Editing a nanobody against an EthD family reductase

The target was an EthD family reductase from Spongiibacter, possibly a single domain of it.

Target sequence: MIKVSISYFRSDDGCFDHDYYLSTHIPMVKEVLGDVCVRCEIDKGMFGAKSEQQAEVVAAVQLYVTSVDDFNEKFSVAQKAIIRDIKNYTNIMPSMQFSEVVSL

Starting nanobody, numbered sequentially rather than by an antibody scheme: EVQLVESGGGLVQAGESLRLSCAASGSLFLFIEMGWYRQPPGKQREGVAAIMFWGFTKYAESVKGRFAISKANAKNTVYLQMNSLRPEDTAVYYCKVELVDDDYWGQGTQVTVSS

The predicted pose of the binder on its target:
Amino acid sequence: MIKVSISYFRSDDGCFDHDYYLSTHIPMVKEVLGDVCVRCEIDKGMFGAKSEQQAEVVAAVQLYVTSVDDFNEKFSVAQKAIIRDIKNYTNIMPSMQFSEVVSL
Amino acid sequence: EVQLVESGGGLVQAGESLRLSCAASGSLFLFIEMGWYRQPPGKQREGVAAIMFWGFTKYAESVKGRFAISKANAKNTVYLQMNSLRPEDTAVYYCKVELVDDDYWGQGTQVTVSS
Repeated sequence: MIKVSISYFRSDDGCFDHDYYLSTHIPMVKEVLGDVCVRCEIDKGMFGAKSEQQAEVVAAVQLYVTSVDDFNEKFSVAQKAIIRDIKNYTNIMPSMQFSEVVSL
Repeated sequence: EVQLVESGGGLVQAGESLRLSCAASGSLFLFIEMGWYRQPPGKQREGVAAIMFWGFTKYAESVKGRFAISKANAKNTVYLQMNSLRPEDTAVYYCKVELVDDDYWGQGTQVTVSS
């Protein structure tokens, strides 16, 4: 099983609309992926591990998908609409990583 | 506003390699696709290779296994490594960047492959 990790890192002038992300953007992404997305976890950053440290990751989503190829096939069909929607909730460039889930 | 500058074209013999570069100036926030198109003599412009926002690559069937696209984020530069060149690869090669609101094209760089 493959995990798609999408993270938004804190920056001095970064803004992030968590309500829009949760209620509008992620539902759109899940509809595009359909059965390819078997699990979705959405994170809102709280704080860092050090005293009074702000969270390095402001927001994140973990998409558990059937394969890299399946994700790419579904996402590429709608990528323009998904990417265009990003500016409705943030000015932060997302960071994306694919990982193999080796243990649950 | 984005401006694209291609470099690396030239005249080579069949079987040789070239590396094209495309340096972008301006903001690439939320690019959809960066890639290379080519226009062979007397033919329509055709897609060659692309790299998506997510890092996935696509290739024209005619160049698979010979060409490789990559991106250097720190330099806002996309590359096309062209190996095992053939005379039919002769074309003007264009860099393209697709953003959510508009597309940007380079001026083109000539690649000529002689037998």

Every structure and outcome here was predicted, and none was measured.

The first trial combined I32Q, W54L and F56I. In CDR1, Ile32 lay against the target's Gln79, Lys80 and Ile83. In CDR2, Trp54 touched target Ile6, Phe75 and Met96, and Phe56 touched target Val68, Phe71, Asn72 and Phe98. The variant showed poorer predicted binding. Gln32 made a backbone hydrogen bond with target Gln79 and Leu54 stayed among hydrophobic residues, but Ile56 reached only target Asn72 and Ser76. Shrinking both aromatics may have left this greasy patch underfilled. The starting sequence remained the working design.

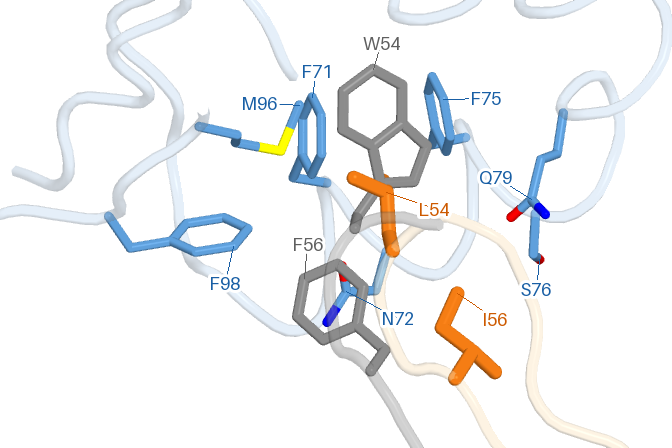
W54L and F56I near target Phe71, Asn72, Phe75, Met96 and Phe98, with old side chains gray, new ones orange and target residues blue. In every panel, a dashed line is a polar contact in that particular model; the description keeps to bonds found in a majority of the models.

Trial 2 changed the same two aromatics with W54M and F56V, and added D101P in CDR3, where Asp101 formed a salt bridge with target Lys87. My read of the prediction was a large loss in affinity. No reliable binding arrangement emerged. Losing two ring systems and a charge pair together could account for that, though their shares could not be separated.

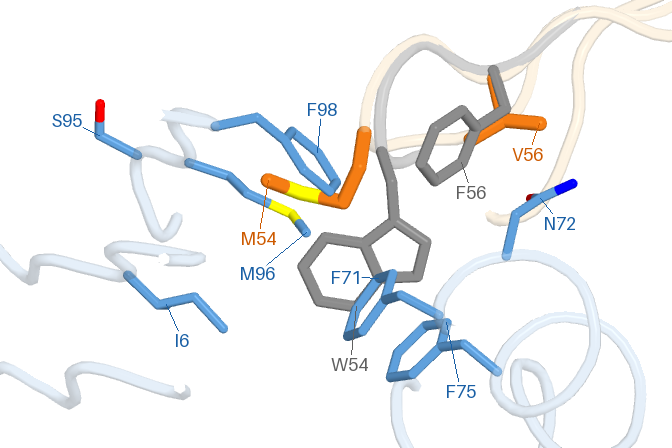
W54M and F56V, overlaid on the earlier pose, near target Ile6, Phe71, Phe75, Met96 and Phe98.

Trial 3 made only W54D, replacing the indole that rested on target Ile6, Phe75 and Met96. In silico, this lowered affinity sharply, and the binder could not be placed with confidence. Aspartate is small and costly to strip of water, so it was probably a poor fit for such nonpolar surroundings.

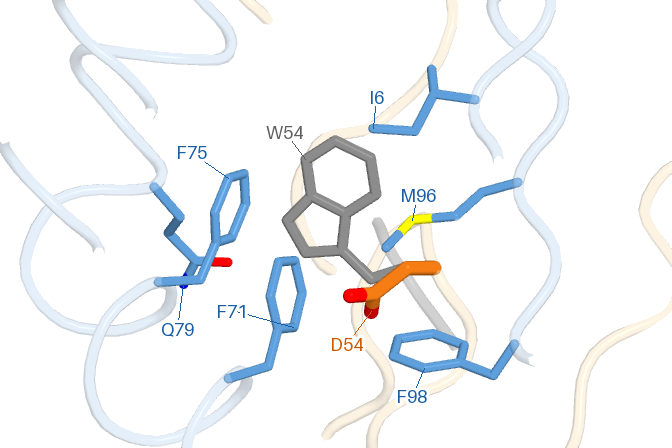
W54D, overlaid on the earlier pose, near target Ile6, Phe71, Phe75 and Met96.

Trial 4 brought together L30V, I32D and F56I. Leu30 in CDR1 leaned on target Ile86 and Lys87, Ile32 on the helix around target Ile83, and Phe56 on the patch around target Phe71. Modeling suggested that the binder lost much of its affinity, with no dependable complex to inspect. Each edit removed nonpolar surface, a plausible shared cause.

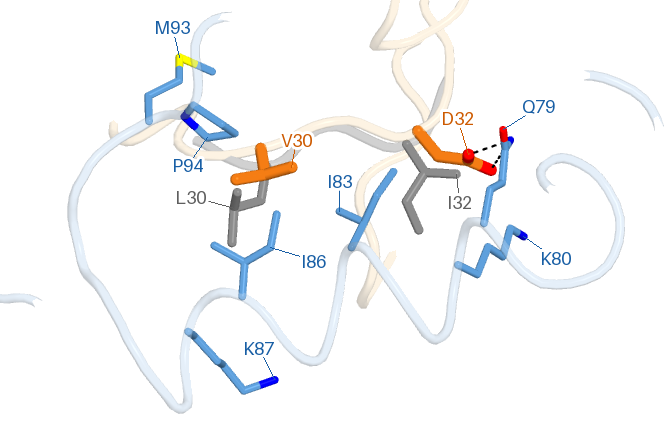
I32D and L30V near target Gln79, Lys80, Ile83, Ile86 and Lys87.

Trial 5 tried I32G, M52K and W54F. Ile32 and Trp54 had their original contacts, while Met52 in CDR2 only grazed target Gln79. This variant showed far poorer predicted binding and an uncertain placement. Deleting one side chain, adding a charge and shrinking the indole could each have contributed.

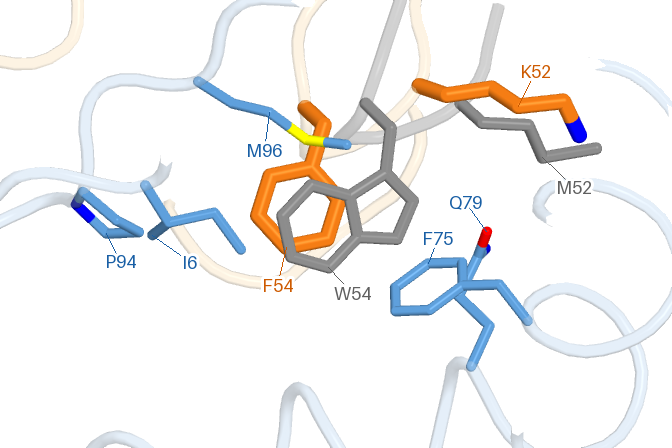
W54F and M52K near target Ile6, Phe75, Gln79 and Met96.

Trial 6 joined F29T and M52Q to W54D. Phe29 in CDR1 covered the target loop of Asn91, Ile92 and Met93, Met52 brushed target Gln79, and Trp54 sat by target Phe75. I read the prediction as a steep drop in affinity, again without a trustworthy pose. W54D had done as much alone, so little could be learned about the other two edits.

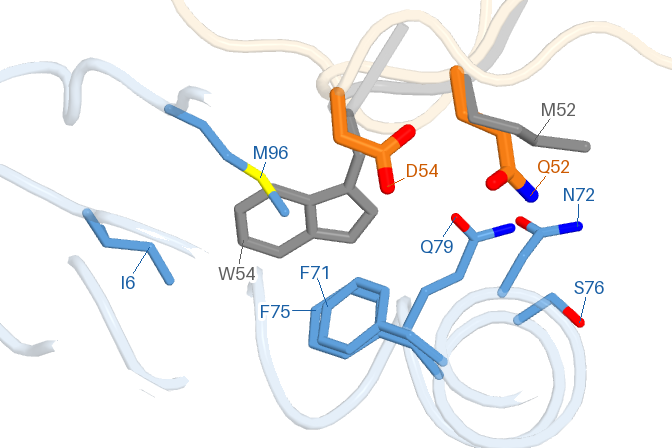
W54D and M52Q, overlaid on the earlier pose, near target Phe71, Phe75, Gln79 and Met96.

Trial 7 made F31L, M52Y and D101E. Phe31 in CDR1 touched target Met93, Met52 skimmed target Gln79, and Asp101 paired with target Lys87. In silico, the combination raised affinity. Leu31 made only faint contact, but Tyr52 settled against target Gln79, and Glu101 formed salt bridges with both Arg84 and Lys87 of the target. The binder's Trp54 also gained a hydrogen bond to target Asn72. Glutamate's extra reach and tyrosine's broader face may both have helped, though neither was tested alone. All three edits entered the working design.

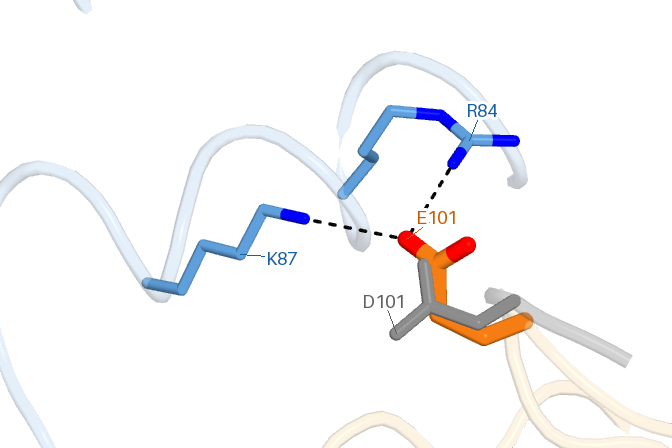
D101E beside target Arg84 and Lys87.

Trial 8 applied I32Q, Y52L and E101R. Ile32 now touched target Lys80 and Ile83, Tyr52 met target Gln79, and Glu101 bridged target Arg84 and Lys87. Modeling suggested a large loss of affinity. Gln32 and Leu52 kept the same partners, whereas Arg101 found no lasting contact. The likeliest cause was the charge reversal, which set a positive side chain by a positive part of the target.

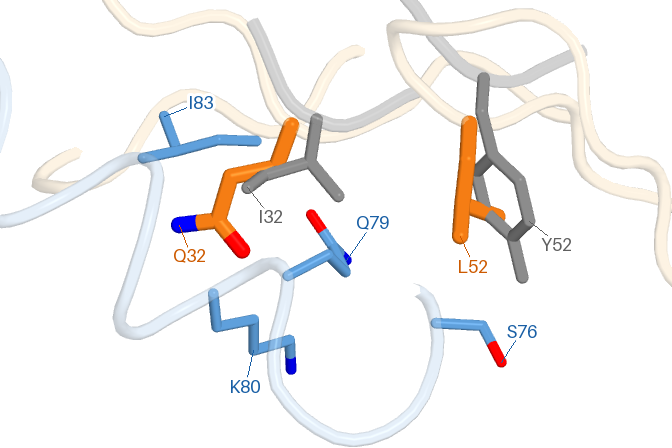
I32Q and Y52L near target Ser76, Gln79, Lys80 and Ile83.

Trial 9 combined L30I, I32L and F53I. Leu30 nestled against target Ile83, Ile86 and Lys87, Ile32 against target Lys80 and Ile83, and Phe53 in CDR2 against target Ile83, Met93, Pro94 and Met96. The variant showed much weaker predicted binding, and its position was unresolved. All the replacements were hydrophobic, which suggested that side-chain shape mattered too.

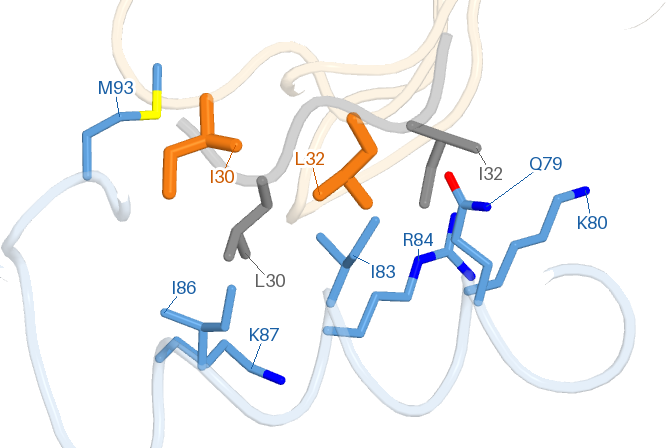
L30I and I32L near target Lys80, Ile83, Ile86 and Lys87.

Trial 10 made L30F alone, enlarging the side chain that met target Ile83, Ile86 and Lys87. My read of the model was a large fall in affinity. Phe30 kept those partners and added target Met93, while the binder's Phe29 lost target Ile86. The ring may have crowded its neighbor, but the contacts alone hardly explained so large a change.

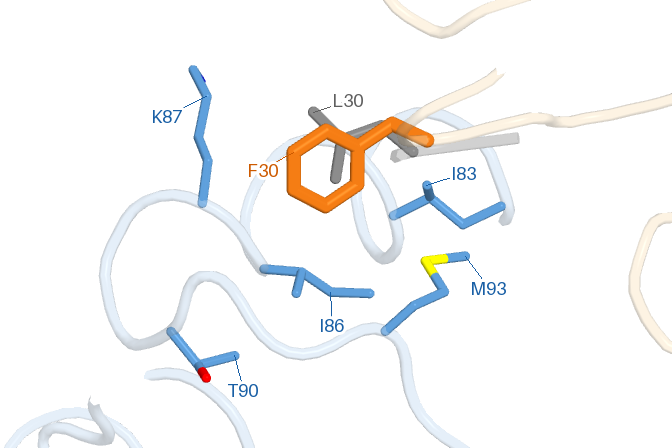
L30F near target Ile83, Ile86, Lys87 and Met93.

Trial 11 made F29Y, adding a hydroxyl to the ring that touched target Ile86, Lys87, Asn91 and Met93. In silico, affinity rose. Tyr29 stayed against target Asn91 and Met93 and formed a hydrogen bond to the backbone of target Thr90. The binder's Trp54 also shifted, trading its bond with target Asn72 for one with the backbone of target Gln79. The hydroxyl probably helped anchor the ring to the loop, whose backbone offered a polar partner. F29Y joined the working design.

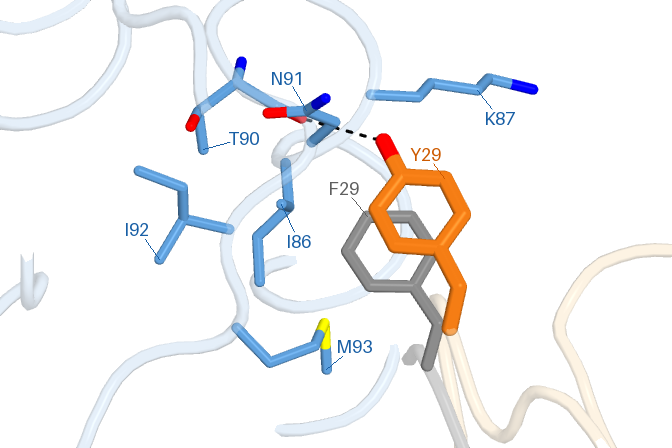
F29Y near target Lys87, Thr90, Asn91 and Met93.

Trial 12 tried L30G, W54S and F56V. Leu30 held its place by target Ile86, Trp54 spread from target Phe75 and Ile83 to Pro94 and Met96, and Phe56 lay along target Asn72, Phe75, Ser76 and Gln79. Modeling suggested that affinity fell substantially. Gly30 scarcely reached the target, Ser54 kept only target Phe75, and Val56 only target Asn72. The loss of so much hydrophobic contact was the probable reason.

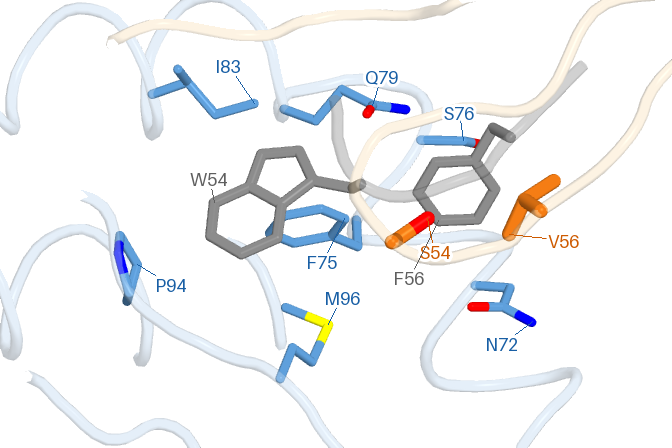
W54S and F56V near target Asn72, Phe75, Gln79, Pro94 and Met96.

Trial 13 made L30Y, E33R and V100M. Leu30 touched target Ile83, Ile86 and Lys87, Glu33 in CDR1 had a salt bridge with target Lys80, and Val100 in CDR3 rested on target Arg84. The variant showed far poorer predicted binding. The binder moved on the target: Tyr30 touched only target Met93, Arg33 lost the salt bridge, and Tyr29 came off its loop, although Met100 gained contacts. Bulk at position 30 and the reversed charge were both plausible causes.

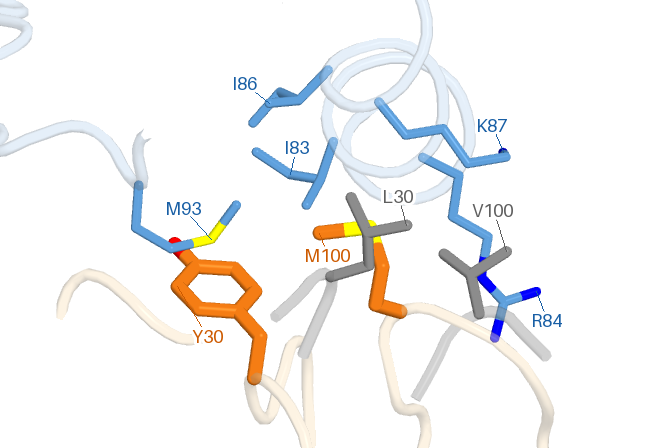
V100M and L30Y near target Ile83, Arg84, Ile86, Lys87 and Met93.

Trial 14 made V100E alone, at the valine beside target Arg84. I read the prediction as a large loss in affinity. Glu100 nevertheless formed a salt bridge with target Lys87 and a backbone hydrogen bond with target Arg84. Elsewhere, the binder's Tyr29 lost target Met93, and its Trp54 lost target Ile82 and the bond to target Gln79. The new charge pair may not have repaid the cost of desolvating glutamate and disturbing those anchors.

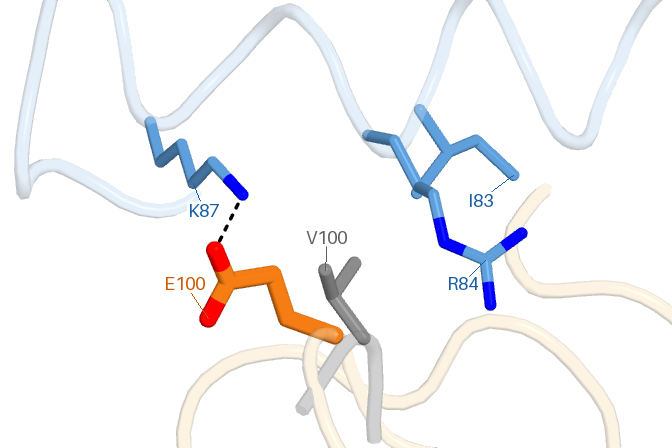
V100E near target Ile83, Arg84 and Lys87.

Trial 15 combined I32R, F56V and E98Q. Ile32 touched target Lys80 and Ile83, and Phe56 lay along the target helix from Asn72 to Gln79. Glu98 in CDR3, originally paired with target Lys80, no longer had a consistent partner. In silico, these edits increased affinity. Arg32 kept isoleucine's contacts and hydrogen-bonded to target Gln79, Val56 met target Asn72 and Phe98, and Gln98 stayed free. The binder's Trp54 now reached target Phe71. Arginine's long stem could have preserved the nonpolar contact while its tip added a bond, and valine may have given the indole room, but no edit was isolated. All three were carried into the working design.

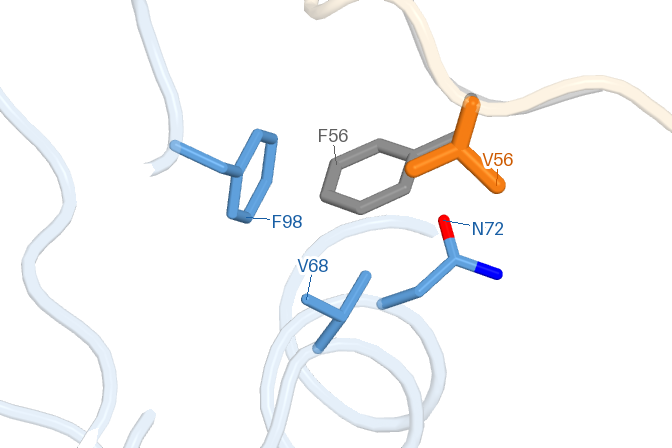
F56V, with the old binder overlaid on the new pose, near target Val68, Asn72 and Phe98.

Trial 16 applied Y29F, Y52A and W54S. Tyr29 bonded to the backbone of target Thr90, and Tyr52 touched target Ser76. Trp54 lay among target Phe71, Phe75, Ser76, Gln79, Met96 and Phe98, with a hydrogen bond to target Asn72. Modeling suggested a steep decline in affinity. Phe29 still covered the loop but lacked the bond, Ala52 made little contact, and Ser54 retained only target Phe75. Losing the indole probably mattered most, although every edit gave something up.

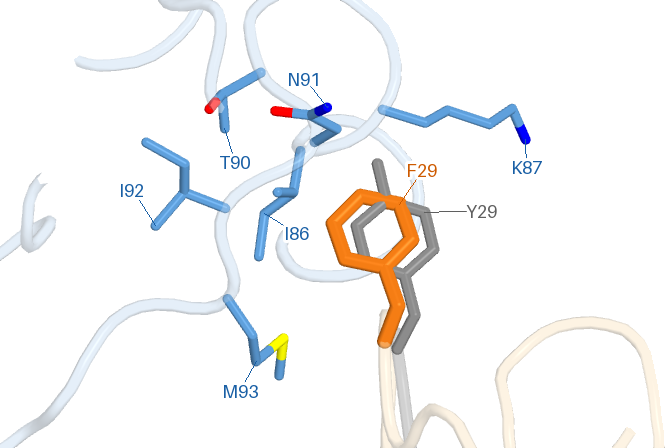
Y29F near target Ile86, Lys87, Thr90, Asn91 and Met93.

Trial 17 made L30G, R32L and Y52T. Leu30 sat against target Ile83, Ile86 and Lys87, Arg32 bonded to target Gln79, and Tyr52 met target Ser76. The variant showed much poorer predicted binding. Gly30 was nearly out of reach, Leu32 kept target Lys80 and Ile83 without the bond, and Thr52 touched target Gln79. The binder's Trp54 also lost target Phe71 and Asn72, so the smaller side chains may have loosened the fit beyond their own sites.

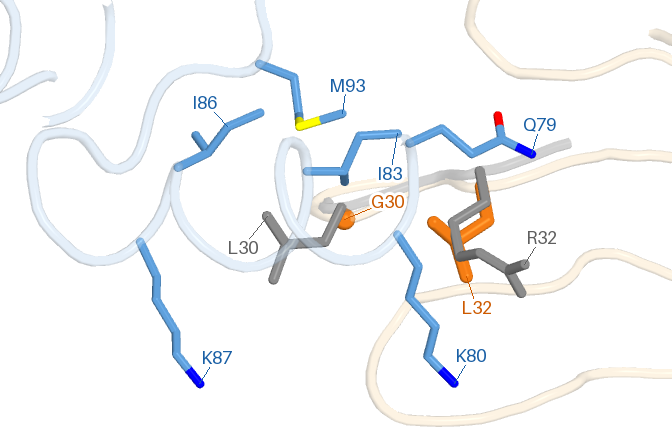
R32L and L30G near target Gln79, Lys80, Ile83, Ile86 and Lys87.

Trial 18 made W54L alone, replacing the indole that spanned the patch around target Phe75 and bonded to target Asn72. My read of the prediction was a large loss in affinity. Leu54 kept target Phe71, Phe75 and Met96 but lost the rest, and the binder's Arg32 and Tyr52 let go of target Gln79 and Ser76, respectively. Leucine apparently could not match tryptophan's breadth or hydrogen bonding.

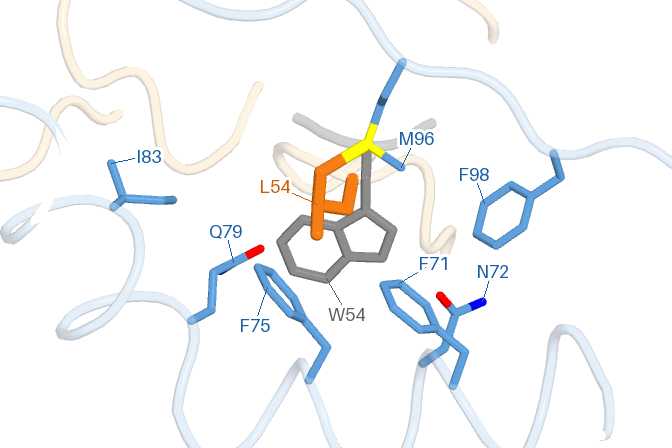
W54L near target Phe71, Asn72, Phe75, Met96 and Phe98.

Trial 19 made Y52P, at the tyrosine resting on target Ser76. In silico, this lowered affinity greatly. Pro52 merely brushed target Gln79, and the binder's Arg32 lost target Gln79 and Ile83. Proline removed the aromatic ring and restricted the backbone, either of which might have unsettled the neighboring contacts.

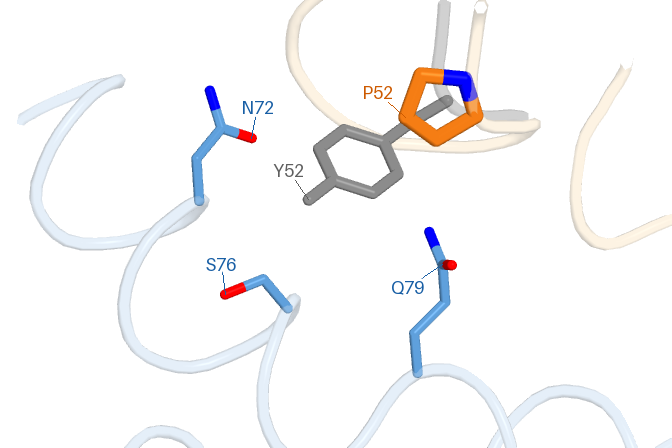
Y52P near target Asn72, Ser76 and Gln79.

The best design overall came from trial 15 and carried F29Y, F31L, I32R, M52Y, F56V, E98Q and D101E. It was predicted to bind far better than the starting nanobody, with a confidently modeled interface.

Final sequence: EVQLVESGGGLVQAGESLRLSCAASGSLYLLREMGWYRQPPGKQREGVAAIYFWGVTKYAESVKGRFAISKANAKNTVYLQMNSLRPEDTAVYYCKVQLVEDDYWGQGTQVTVSS

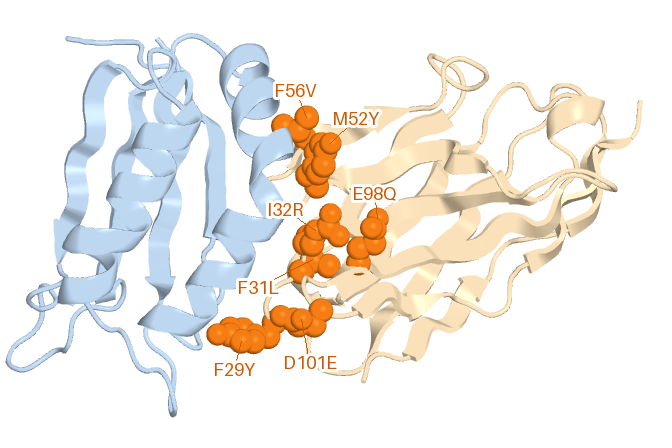
The whole final complex, with the target pale blue, the binder pale orange and the side chains that differ from the start as orange spheres.

For this target, the predictions favored a binder with tryptophan at position 54, covering target Phe71, Phe75, Met96 and Phe98 and able to form a hydrogen bond. Every variant that replaced it fared worse. Beside it, the binder's Phe53 covered target Met93, Pro94 and Met96, while position 56 could be as small as valine in the one such variant that kept the tryptophan. In CDR1, the models favored tyrosine at 29 for the backbone of target Thr90, and leucine at 30 against target Ile83, Ile86 and Lys87. In CDR3, they favored valine at 100 and glutamate at 101, facing target Arg84 and Lys87. Arginine at 32 and tyrosine at 52 suited the target helix from Ser76 to Ile83, though both, like Glu101, arrived with other edits.

The predictions argued against small or charged residues at binder position 54, an aromatic ring at 30, proline at 52, glutamate at 100 and, less directly, a positive charge at 101. Added hydrogen bonds and salt bridges tended to accompany predicted gains only when the main hydrophobic anchors stayed in place.